The target is 7,8-dihydroneopterin aldolase, a folate-biosynthesis enzyme, from unclassified Candidatus Dadabacteria. The site is a highly charged surface of helices, neighbouring loops and a strand near the C-terminus, and the binder is an antibody Fv.

Target sequence: MIIKIENLRLRTVVGIFEWEKKVKQDIVINIEIEFDGREAVEKDDIAFTVDYKSITKRIISEVEGREFNLIERIAGDVVSIILEDGRVSKATAKVDKPGALRFADTVSVIHSESK

Starting Fv: VH: DVQLQESGPSLVKPSQTLSLTCSVTGDSRRIPSMSWIRKFPGNRLEYMGYVFAKGETIYNPSLKSRISITRDTSKNQYYLDLNSVTTEDTATYYCANRKFEYWGQGTLVTVSA VL: DIVLTQSPATLSVTPGNSVSLSCRASQSVYKNLHWYQQKSHESPRLLIKYASKLESGIPSRFRGRGRGTRFRLSINSVETEDFGMYFCQQGNLPHTTFGGGTKLEIK

Predicted starting complex, target first:
């Protein structure tokens, strides 16, 4: 079973240039969480599913509370946070940095990890 | 990369507050999330608590009434306060990052009259 | 709290032989079970994450397996540097817990 968190919009310091170190930039995060949903379907009980609200709060705290050089690091940290939920078997994060290239809509990093 | 160092008194009297500092150095000076763990003389490890990057905390329920974990972003330091200590709080205290990949060297704190 | 029970408490082995250490959880921790080594006068060192994933820089003689409530750490052909304490840890936040440890010592 897959939970998607779509277009999570955050602001953080990211980049290697001096001007980037002084300002927060918009980033967009798309998340896929893979888990065994059989008990959640059978029991209809929140105790048997992934607490995506809690996961999102942790992601916001860690991404907006830190500064980054690379969006690769953001993607890695986001996946690491998601995998801390015992029910999760695989996590995928796509991190977009709009405006990173003058003539492109965005630059994206996609990171995925399975247990 | 990231280096962690615990500091504080090695001897604390019963009923006093145990206060320790974890200092973070290395390539990144931004404050990561931080955990405190202790190891008792019998080699049992106990997770004490965790402070998020934005300052929220989660504590081991067995310690919740006595523990405080805080941070100072300007100093890259994290603090552990454990109130009303007894001889059962004698342990080696460690700080560690979120993933437990980096640990400080540990500091032995003895609680004795 | 999730209780992790490690067995045996002490394991004596001659270098070159293989060993297996057990960790049992009081309820399912899925694959969120990690293994640490701690040698005398050193900080704990992560060996295995998510039950079976070997941490970078850890020798391939270490192997983890299990899911749910039963987990094992195996060391093939024990070397003299492997003696020390071994801990399991269930990594579910906010209530992470550690096992009581297994001391691996020279026979």
């Amino acid at each position: 079973m897959i939970i998607k968190i779509e277009n999570l919009r955050l602001r953080t310091v990211v980049g290697i240039f001096e001007w980037e170190k002084k300002v927060k930039q918009d980033i967009v995060i798309n998340i896929e969480i893979e888990f065994d949903g059989r008990e959640a379907v059978e029991k209809d009980d929140i105790a048997f599913t992934v607490d995506y609200k809690s996961i999102t709060k942790r992601i916001i705290s860690e991404v907006e509370g830190r500064e980054f050089n690379l969006i690769e690091r953001i993607a890695g940290d986001v996946v690491s946070i998601i995998l801390e939920d015992g029910r999760v078997s695989k996590a995928t994060a796509k991190v977009d940095k709009p405006g990173a290239l003058r003539f492109a809509d965005t630059v994206s990093v996609i990171h995925s990890e399975s247990k | 990369d990231v280096q962690l160092q615990e500091s504080g008194p090695s001897l604390v009297k019963p009923s006093q507050t145990l206060s320790l500092t974890c200092s973070v150095t290395g390539d990144s000076r931004r404050i990561p999330s931080m955990s405190w763990i202790r190891k008792f003389p019998g080699n049992r490890l106990e997770y004490m608590g965790y402070v998020f990057a934005k300052g929220e905390t989660i504590y081991n329920p067995s310690l919740k009434s006595r523990i405080s974990i805080t941070r100072d972003t300007s100093k890259n330091q994290y603090y552990l306060d454990l109130n009303s200590v007894t001889t059962e709080d004698t342990a080696t205290y460690y700080c560690a990052n979120r993933k437990f990949e980096y640990w400080g060297q540990g500091t032995l704190v003895t609680v004795s009259a | 709290d999730i209780v992790l029970t490690q067995s045996p408490a002490t394991l004596s082995v001659t270098p070159g032989n293989s060993v297996s250490l057990s960790c049992r959880a009081s309820q399912s921790v899925y694959k969120n079970l990690h293994w640490y080594q701690q040698k005398s006068h050193e900080s704990p060192r992560l060996l295995i994450k998510y039950a079976s994933k070997l941490e970078s820089g850890i020798p391939s003689r270490f192997r983890g397996r299990g899911r749910g409530t039963r987990f094992r750490l195996s060391i093939n052909s024990v070397e003299t540097e492997d003696f020390g304490m071994y801990f399991c840890q269930q990594g579910n936040l906010p209530h992470t817990t550690f096992g009581g440890g297994t001391k691996l010592e020279i026979k």

Residues are numbered sequentially along each chain, not by an antibody scheme. All structures and binding effects here are computational predictions, with no experimental measurements behind them.

How does light-chain N32Q/L93E compare with the starting design?

Result: It ranks about the same, and the starting design stays. In CDR-L1, N32 hydrogen-bonds to the backbone of target E84, while the longer Q32 also reaches target K115 and the L83 backbone. In CDR-L3, L93 grazes target R58 and E84, whereas E93 makes no lasting contact. Heavy-chain K54 loses its salt bridge to target E64, so gains and losses may cancel.

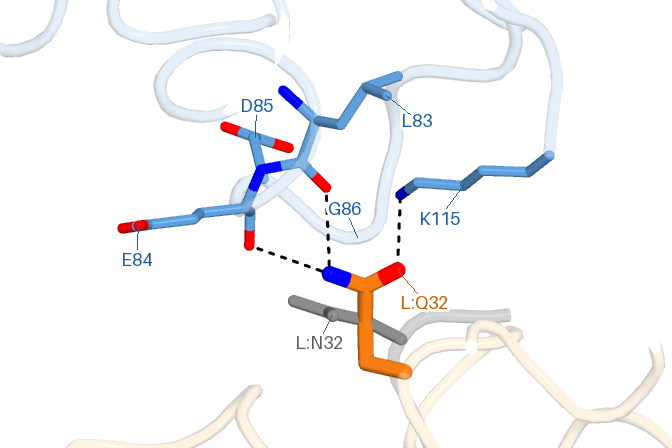
Light-chain N32Q, with the old side chain gray, the new one orange, and target residues including L83, E84 and K115 blue. Dashes in these pictures mark polar contacts in a single prediction; the discussion ignores those that don't recur across predictions.

What happens with heavy-chain F52N and light-chain N32K?

Result: The variant ranks far worse and is dropped. It cannot be placed reliably on the target, so only the old contacts offer clues. Heavy-chain N52 would remove the ring that lies against target R58, and light-chain K32 would put a positive charge near target R87 and K115. Either could be costly.

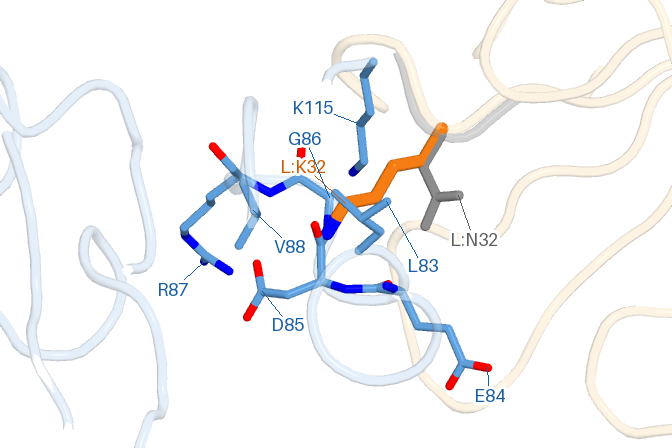
Light-chain N32K, overlaid on the earlier design's pose, near target E84, R87 and K115.

Is heavy-chain R29L/I31V expected to help or hurt?

Result: It is expected to help greatly and becomes the best design so far. In CDR-H1, R29 has no stable partner, but L29 rests against target E67. Heavy-chain position 31 makes no steady contact either way. Heavy-chain K54 gains a backbone-to-backbone hydrogen bond with target S61 while losing its salt bridge to target E64. Leucine may suit the nonpolar stem of the glutamate it touches and help the loops settle, though neither swap is tested alone.

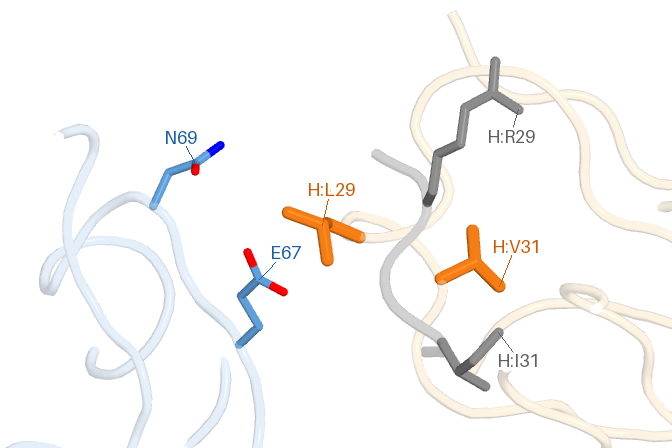
Heavy-chain R29L/I31V near target E67 and N69, with the old binder overlaid on the new pose.

Building on that design, how does light-chain K53Q/L93M fare?

Result: It is predicted to bind worse and is set aside. Light-chain Q53 keeps the hydrogen bond to the backbone of target S114 but no longer lies against target K115. Light-chain L93 now nestles against target R58 and E84, and M93 retains only the E84 contacts. The lost packing seems to outweigh a restored salt bridge between heavy-chain K54 and target E64.

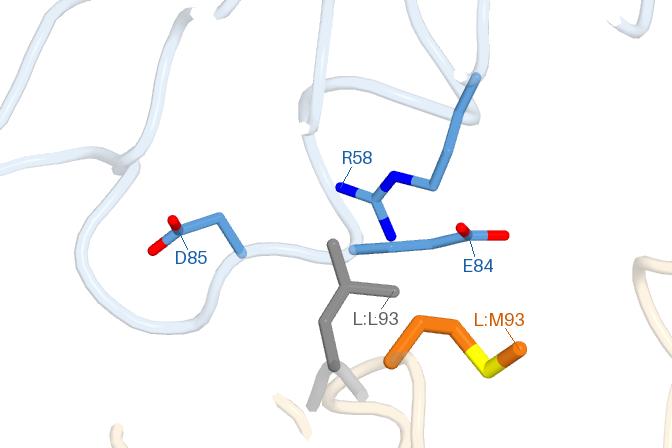
Light-chain L93M beside target R58, E84 and D85.

What does heavy-chain R30Y/R98A do?

Result: The pair is predicted to weaken binding sharply and is not kept. No reliable complex emerges. Beforehand, heavy-chain R30 bonds to target R73 through its own backbone, while R98 in CDR-H3 touches target I81 and forms a salt bridge with target E84. Alanine has neither that reach nor that charge, a plausible cause, though the tyrosine may contribute.

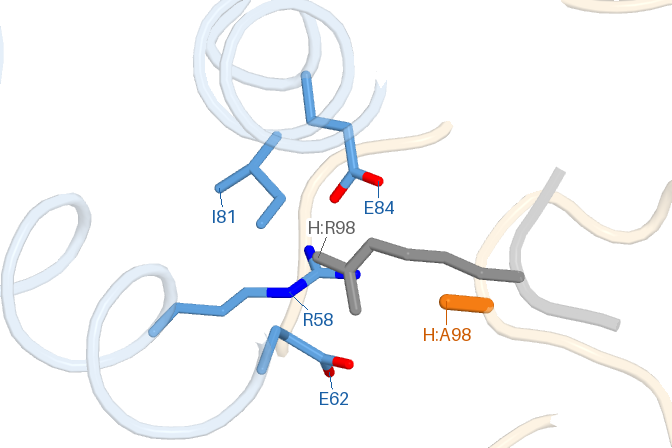
Heavy-chain R98A with target R58, E62, I81 and E84.

Where does heavy-chain S33V with light-chain Y30F rank?

Result: Far worse, so neither swap stays. Light-chain F30 covers target G86 and R87 just as the tyrosine does. Heavy-chain V33 still touches target E62 but lacks the hydroxyl with which serine bonds to it, and heavy-chain Y50 and A53 lose their hydrogen bonds to that glutamate too. Covering a carboxylate while removing its polar partners is the likelier problem.

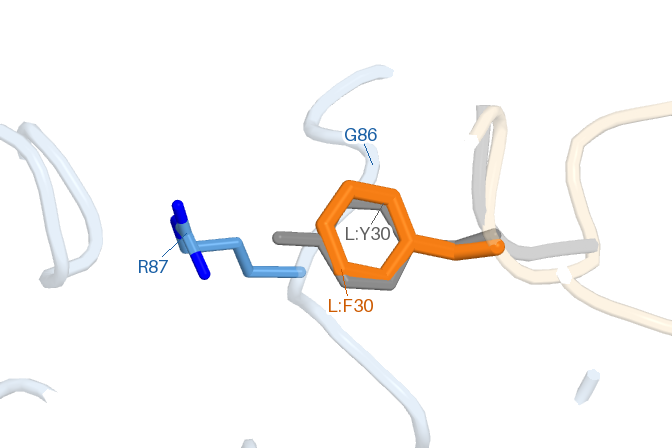
Light-chain Y30F beside target G86 and R87.

How does heavy-chain L29Y/K54R affect predicted binding?

Result: The variant is predicted to bind far worse and is discarded. Its placement on the target is uncertain. In the best design so far, heavy-chain L29 meets target E67, and heavy-chain K54 lies along target S61 and E64. Both replacements are bulkier and might crowd these spots, but there are no dependable new contacts to confirm it.

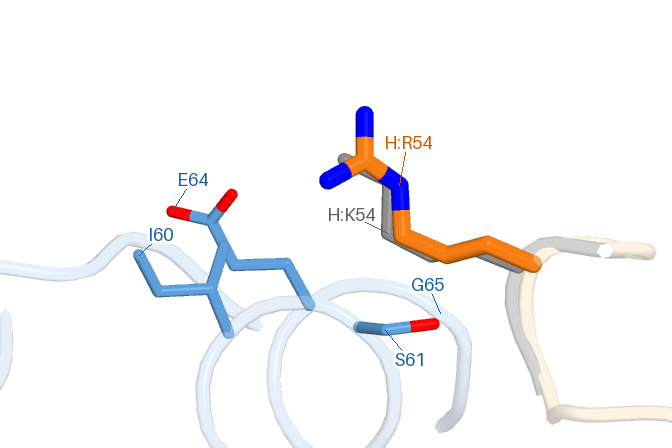
Heavy-chain K54R with target S61, E64 and G65.

What follows from light-chain K31E/K53G?

Result: These swaps are expected to hurt badly and are left behind. No convincing bound arrangement is found. Light-chain K31 only brushes target K115, so a glutamate there might look attractive. Glycine, however, removes the light-chain K53 side chain, which leans on target K115 and bonds to the S114 backbone. It may also loosen CDR-L2, though the two swaps cannot be separated.

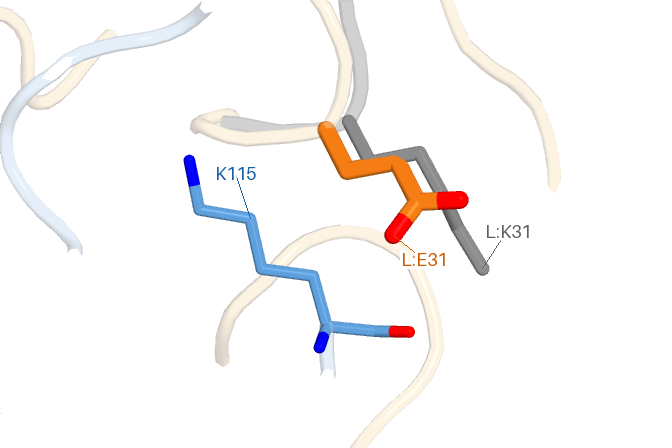
Light-chain K31E, overlaid on the earlier design's pose, near target K115.

Does heavy-chain L29Q/S33G change the ranking?

Result: It ranks worse, leaving the best design so far unchanged. Heavy-chain Q29 stays against target E67 and adds hydrogen bonds involving target R66 and E67. Heavy-chain G33, however, loses hold of target E62, and the bond from heavy-chain Y50 to that residue also disappears. As with valine, removing the serine hydroxyl appears to unsettle a wider network.

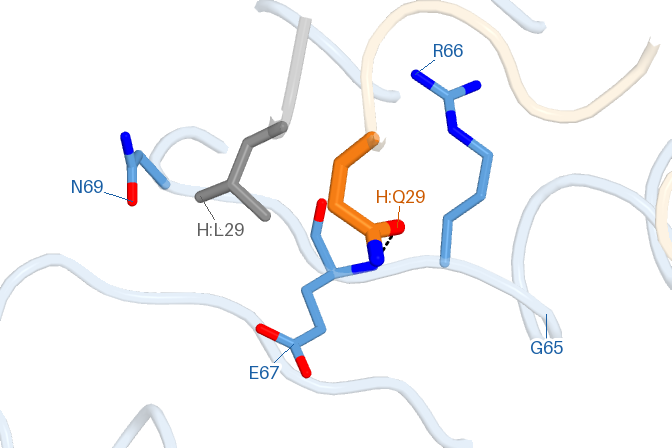
Heavy-chain L29Q beside target R66, E67 and N69.

What is the effect of heavy-chain Y50Q/F52S?

Result: It is predicted to weaken binding and is not adopted. In CDR-H2, Y50 touches and hydrogen-bonds to target E62, while F52 spans target R58, S61 and E62. Heavy-chain Q50 makes no stable contact, and S52 reaches only target S61. New hydrogen bonds to that serine, from heavy-chain S52 and E56, apparently do not make up for the broad aromatic cover.

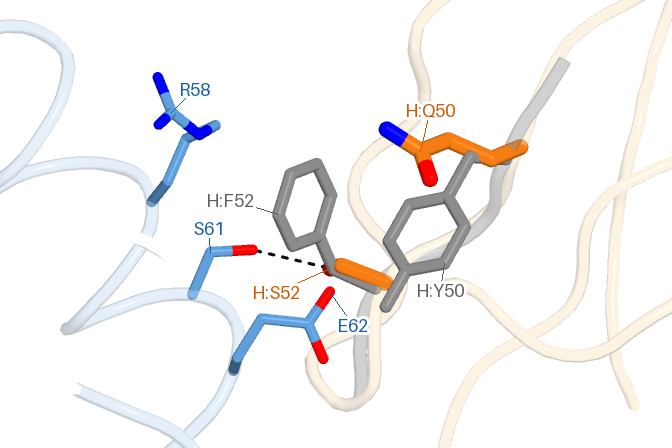
Heavy-chain Y50Q/F52S with target R58, S61 and E62.

How does light-chain N32Y/L93Y compare with the best design so far?

Result: It ranks far worse and is rejected. The variant has no trustworthy modelled position. Light-chain N32 and L93 both hydrogen-bond to the backbone of target E84, so they sit close to the target's main chain. Large rings may not fit in that space.

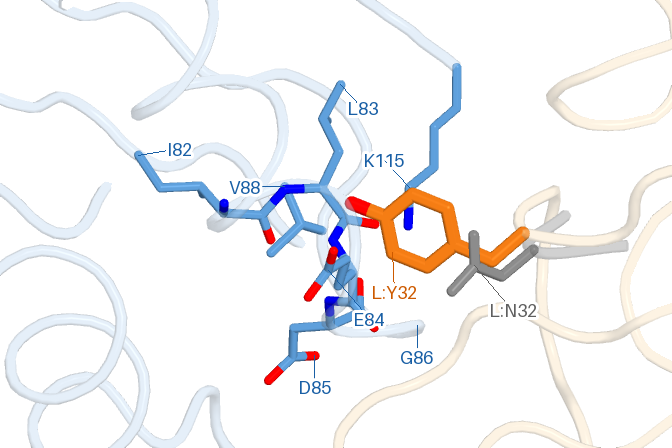
Light-chain N32Y, overlaid on the earlier design's pose, near target L83, E84, G86 and K115.

And what of light-chain N32F/G91Y?

Result: This variant is predicted to bind far worse and is also dropped. Again the complex is uncertain. Phenylalanine cannot supply the side-chain hydrogen bond that light-chain N32 gives target E84, and tyrosine adds a rigid ring where light-chain G91 just skims that residue. Lysine, tyrosine and phenylalanine at light-chain 32 all accompany large setbacks, suggesting a preference for an amide, though each comes with another swap.

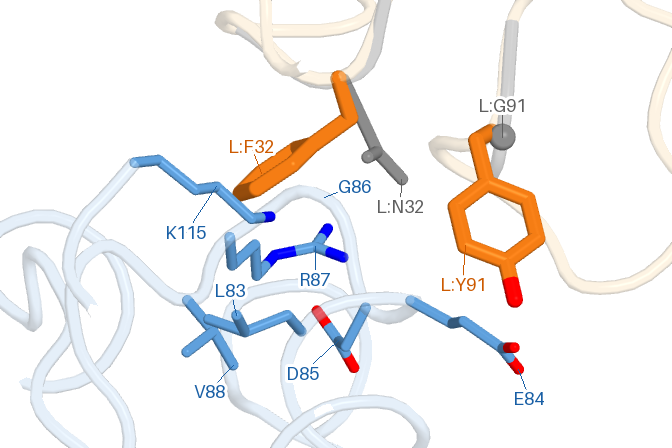
Light-chain N32F/G91Y, overlaid on the earlier design's pose, near target L83, E84 and G86.

Is light-chain Y30R/L93F predicted to strengthen or weaken binding?

Result: It is predicted to weaken binding, so both swaps are undone. Light-chain F93 preserves leucine's contacts with target R58 and E84. Light-chain R30, in contrast, gives up tyrosine's fit over target G86 and R87 and brings its positive charge close to R87. Repulsion and lost packing plausibly outweigh the salt bridges gained by heavy-chain K54 and K99, to target E64 and D77 respectively.

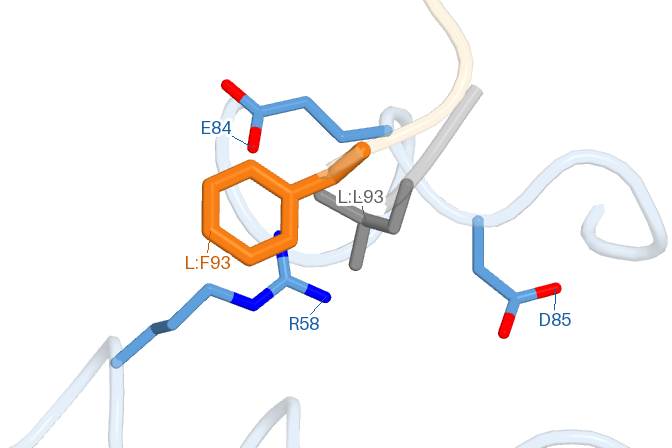
Light-chain L93F beside target R58, E84 and D85.

What happens when heavy-chain R30L joins light-chain H95T?

Result: The variant ranks better, and both swaps enter the best design so far. Heavy-chain L30 keeps the hydrogen bond from its backbone to target R73, and light-chain position 95 has no lasting target contact before or after. The contacts therefore do not explain the gain. Removing a positive charge near target R73 is one possibility.

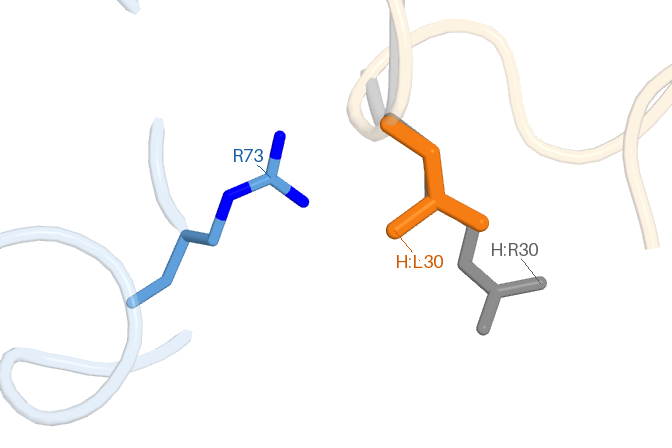
Heavy-chain R30L beside target R73.

From there, how does heavy-chain R98N with light-chain N32Q fare?

Result: The combination is expected to hurt severely and is not carried forward. Heavy-chain R98 at this stage forms salt bridges with target E62, D77 and E84, bonds to target S80 and touches target I81. Asparagine keeps none of this. Light-chain Q32 makes the same contacts as in the earlier variant that ranks level with the start, which points to the lost arginine as the likely cause.

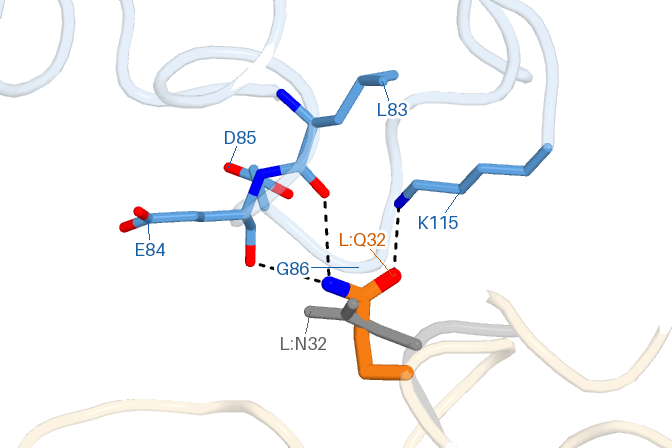
Light-chain N32Q with target L83, E84, G86 and K115.

Where does heavy-chain P32I/F52I rank?

Result: It ranks far worse and is set aside. Heavy-chain I32 meets target R66 as proline does. Heavy-chain I52 only grazes target S61 and E62 and misses R58, while heavy-chain Y50 and A53 lose their hydrogen bonds to target E62. Hydrophobicity alone seems insufficient here, and the flat phenyl ring may help position its neighbours.

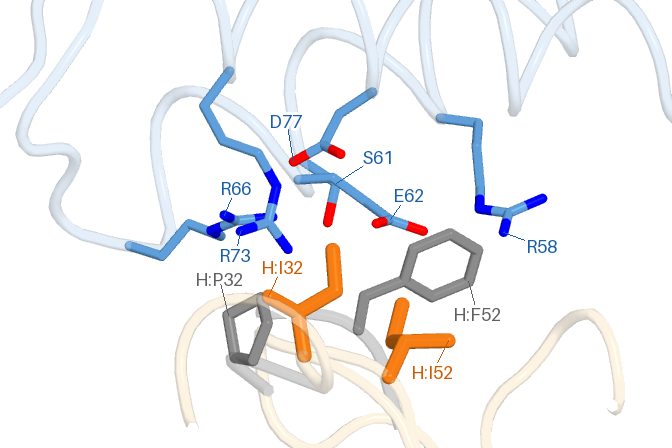
Heavy-chain P32I/F52I with target R58, S61, E62 and R66.

What do heavy-chain K54S and light-chain G91K do together?

Result: They are predicted to strengthen binding, and both are kept. Heavy-chain S54 preserves lysine's packing and backbone hydrogen bond with target S61, so the long side chain looks dispensable. Light-chain K91 lies along target E84 and forms a salt bridge where glycine hardly reaches, and light-chain N32 gains a bond to the target L83 backbone. Heavy-chain R98 loses its salt bridge to target E62, and light-chain Y30 its hydrogen bond to target R87. A flexible cation plausibly suits target E84 better than the tyrosine tried earlier, but neither swap is isolated.

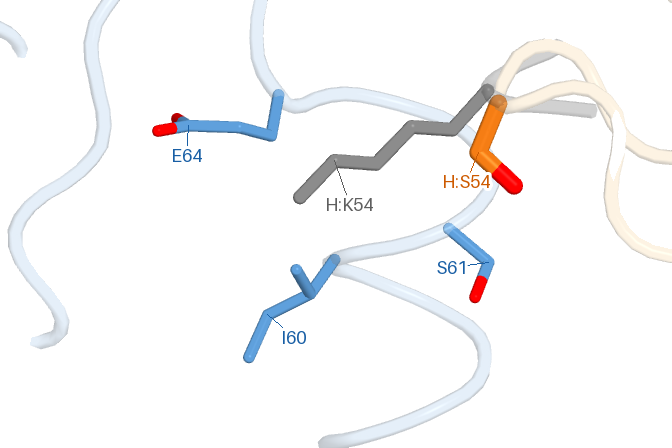
Heavy-chain K54S beside target I60, S61 and E64.

That variant is the overall best and ranks far better than the start, with a confidently predicted interface. It carries heavy-chain R29L/R30L/I31V/K54S and light-chain G91K/H95T.

Final Fv: VH: DVQLQESGPSLVKPSQTLSLTCSVTGDSLLVPSMSWIRKFPGNRLEYMGYVFASGETIYNPSLKSRISITRDTSKNQYYLDLNSVTTEDTATYYCANRKFEYWGQGTLVTVSA VL: DIVLTQSPATLSVTPGNSVSLSCRASQSVYKNLHWYQQKSHESPRLLIKYASKLESGIPSRFRGRGRGTRFRLSINSVETEDFGMYFCQQKNLPTTTFGGGTKLEIK

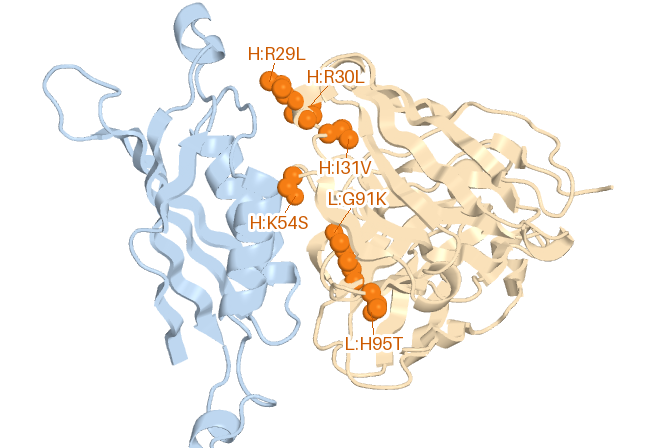
The whole final complex, with the target pale blue, the binder pale orange and side chains that differ from the start as orange spheres.

The predictions favor a binder organized around target E62 and E84, although paired swaps make each preference an inference. Around target E62, they favor hydroxyls at heavy-chain S33 and Y50, a backbone hydrogen bond from heavy-chain A53, and an aromatic ring at heavy-chain F52 that extends over target R58 and S61. Around target E84, they favor long positive side chains at heavy-chain R98 and light-chain K91, an amide at light-chain 32 to bond with the target backbone, and leucine at light-chain 93.

At the edges, the favored design has leucine at heavy-chain 29 against target E67, an uncharged heavy-chain 30 near target R73, and a small serine at heavy-chain 54. It keeps light-chain Y30 over target G86 and R87, and light-chain K53 beside target E113, S114 and K115.

The predictions argue against stripping hydrogen-bond partners from target E62, shortening heavy-chain R98, replacing the heavy-chain F52 ring, putting rings or lysine at light-chain 32, and placing positive charge beside target R87. Extra contacts at the rim are not expected to repay losses around the two central glutamates.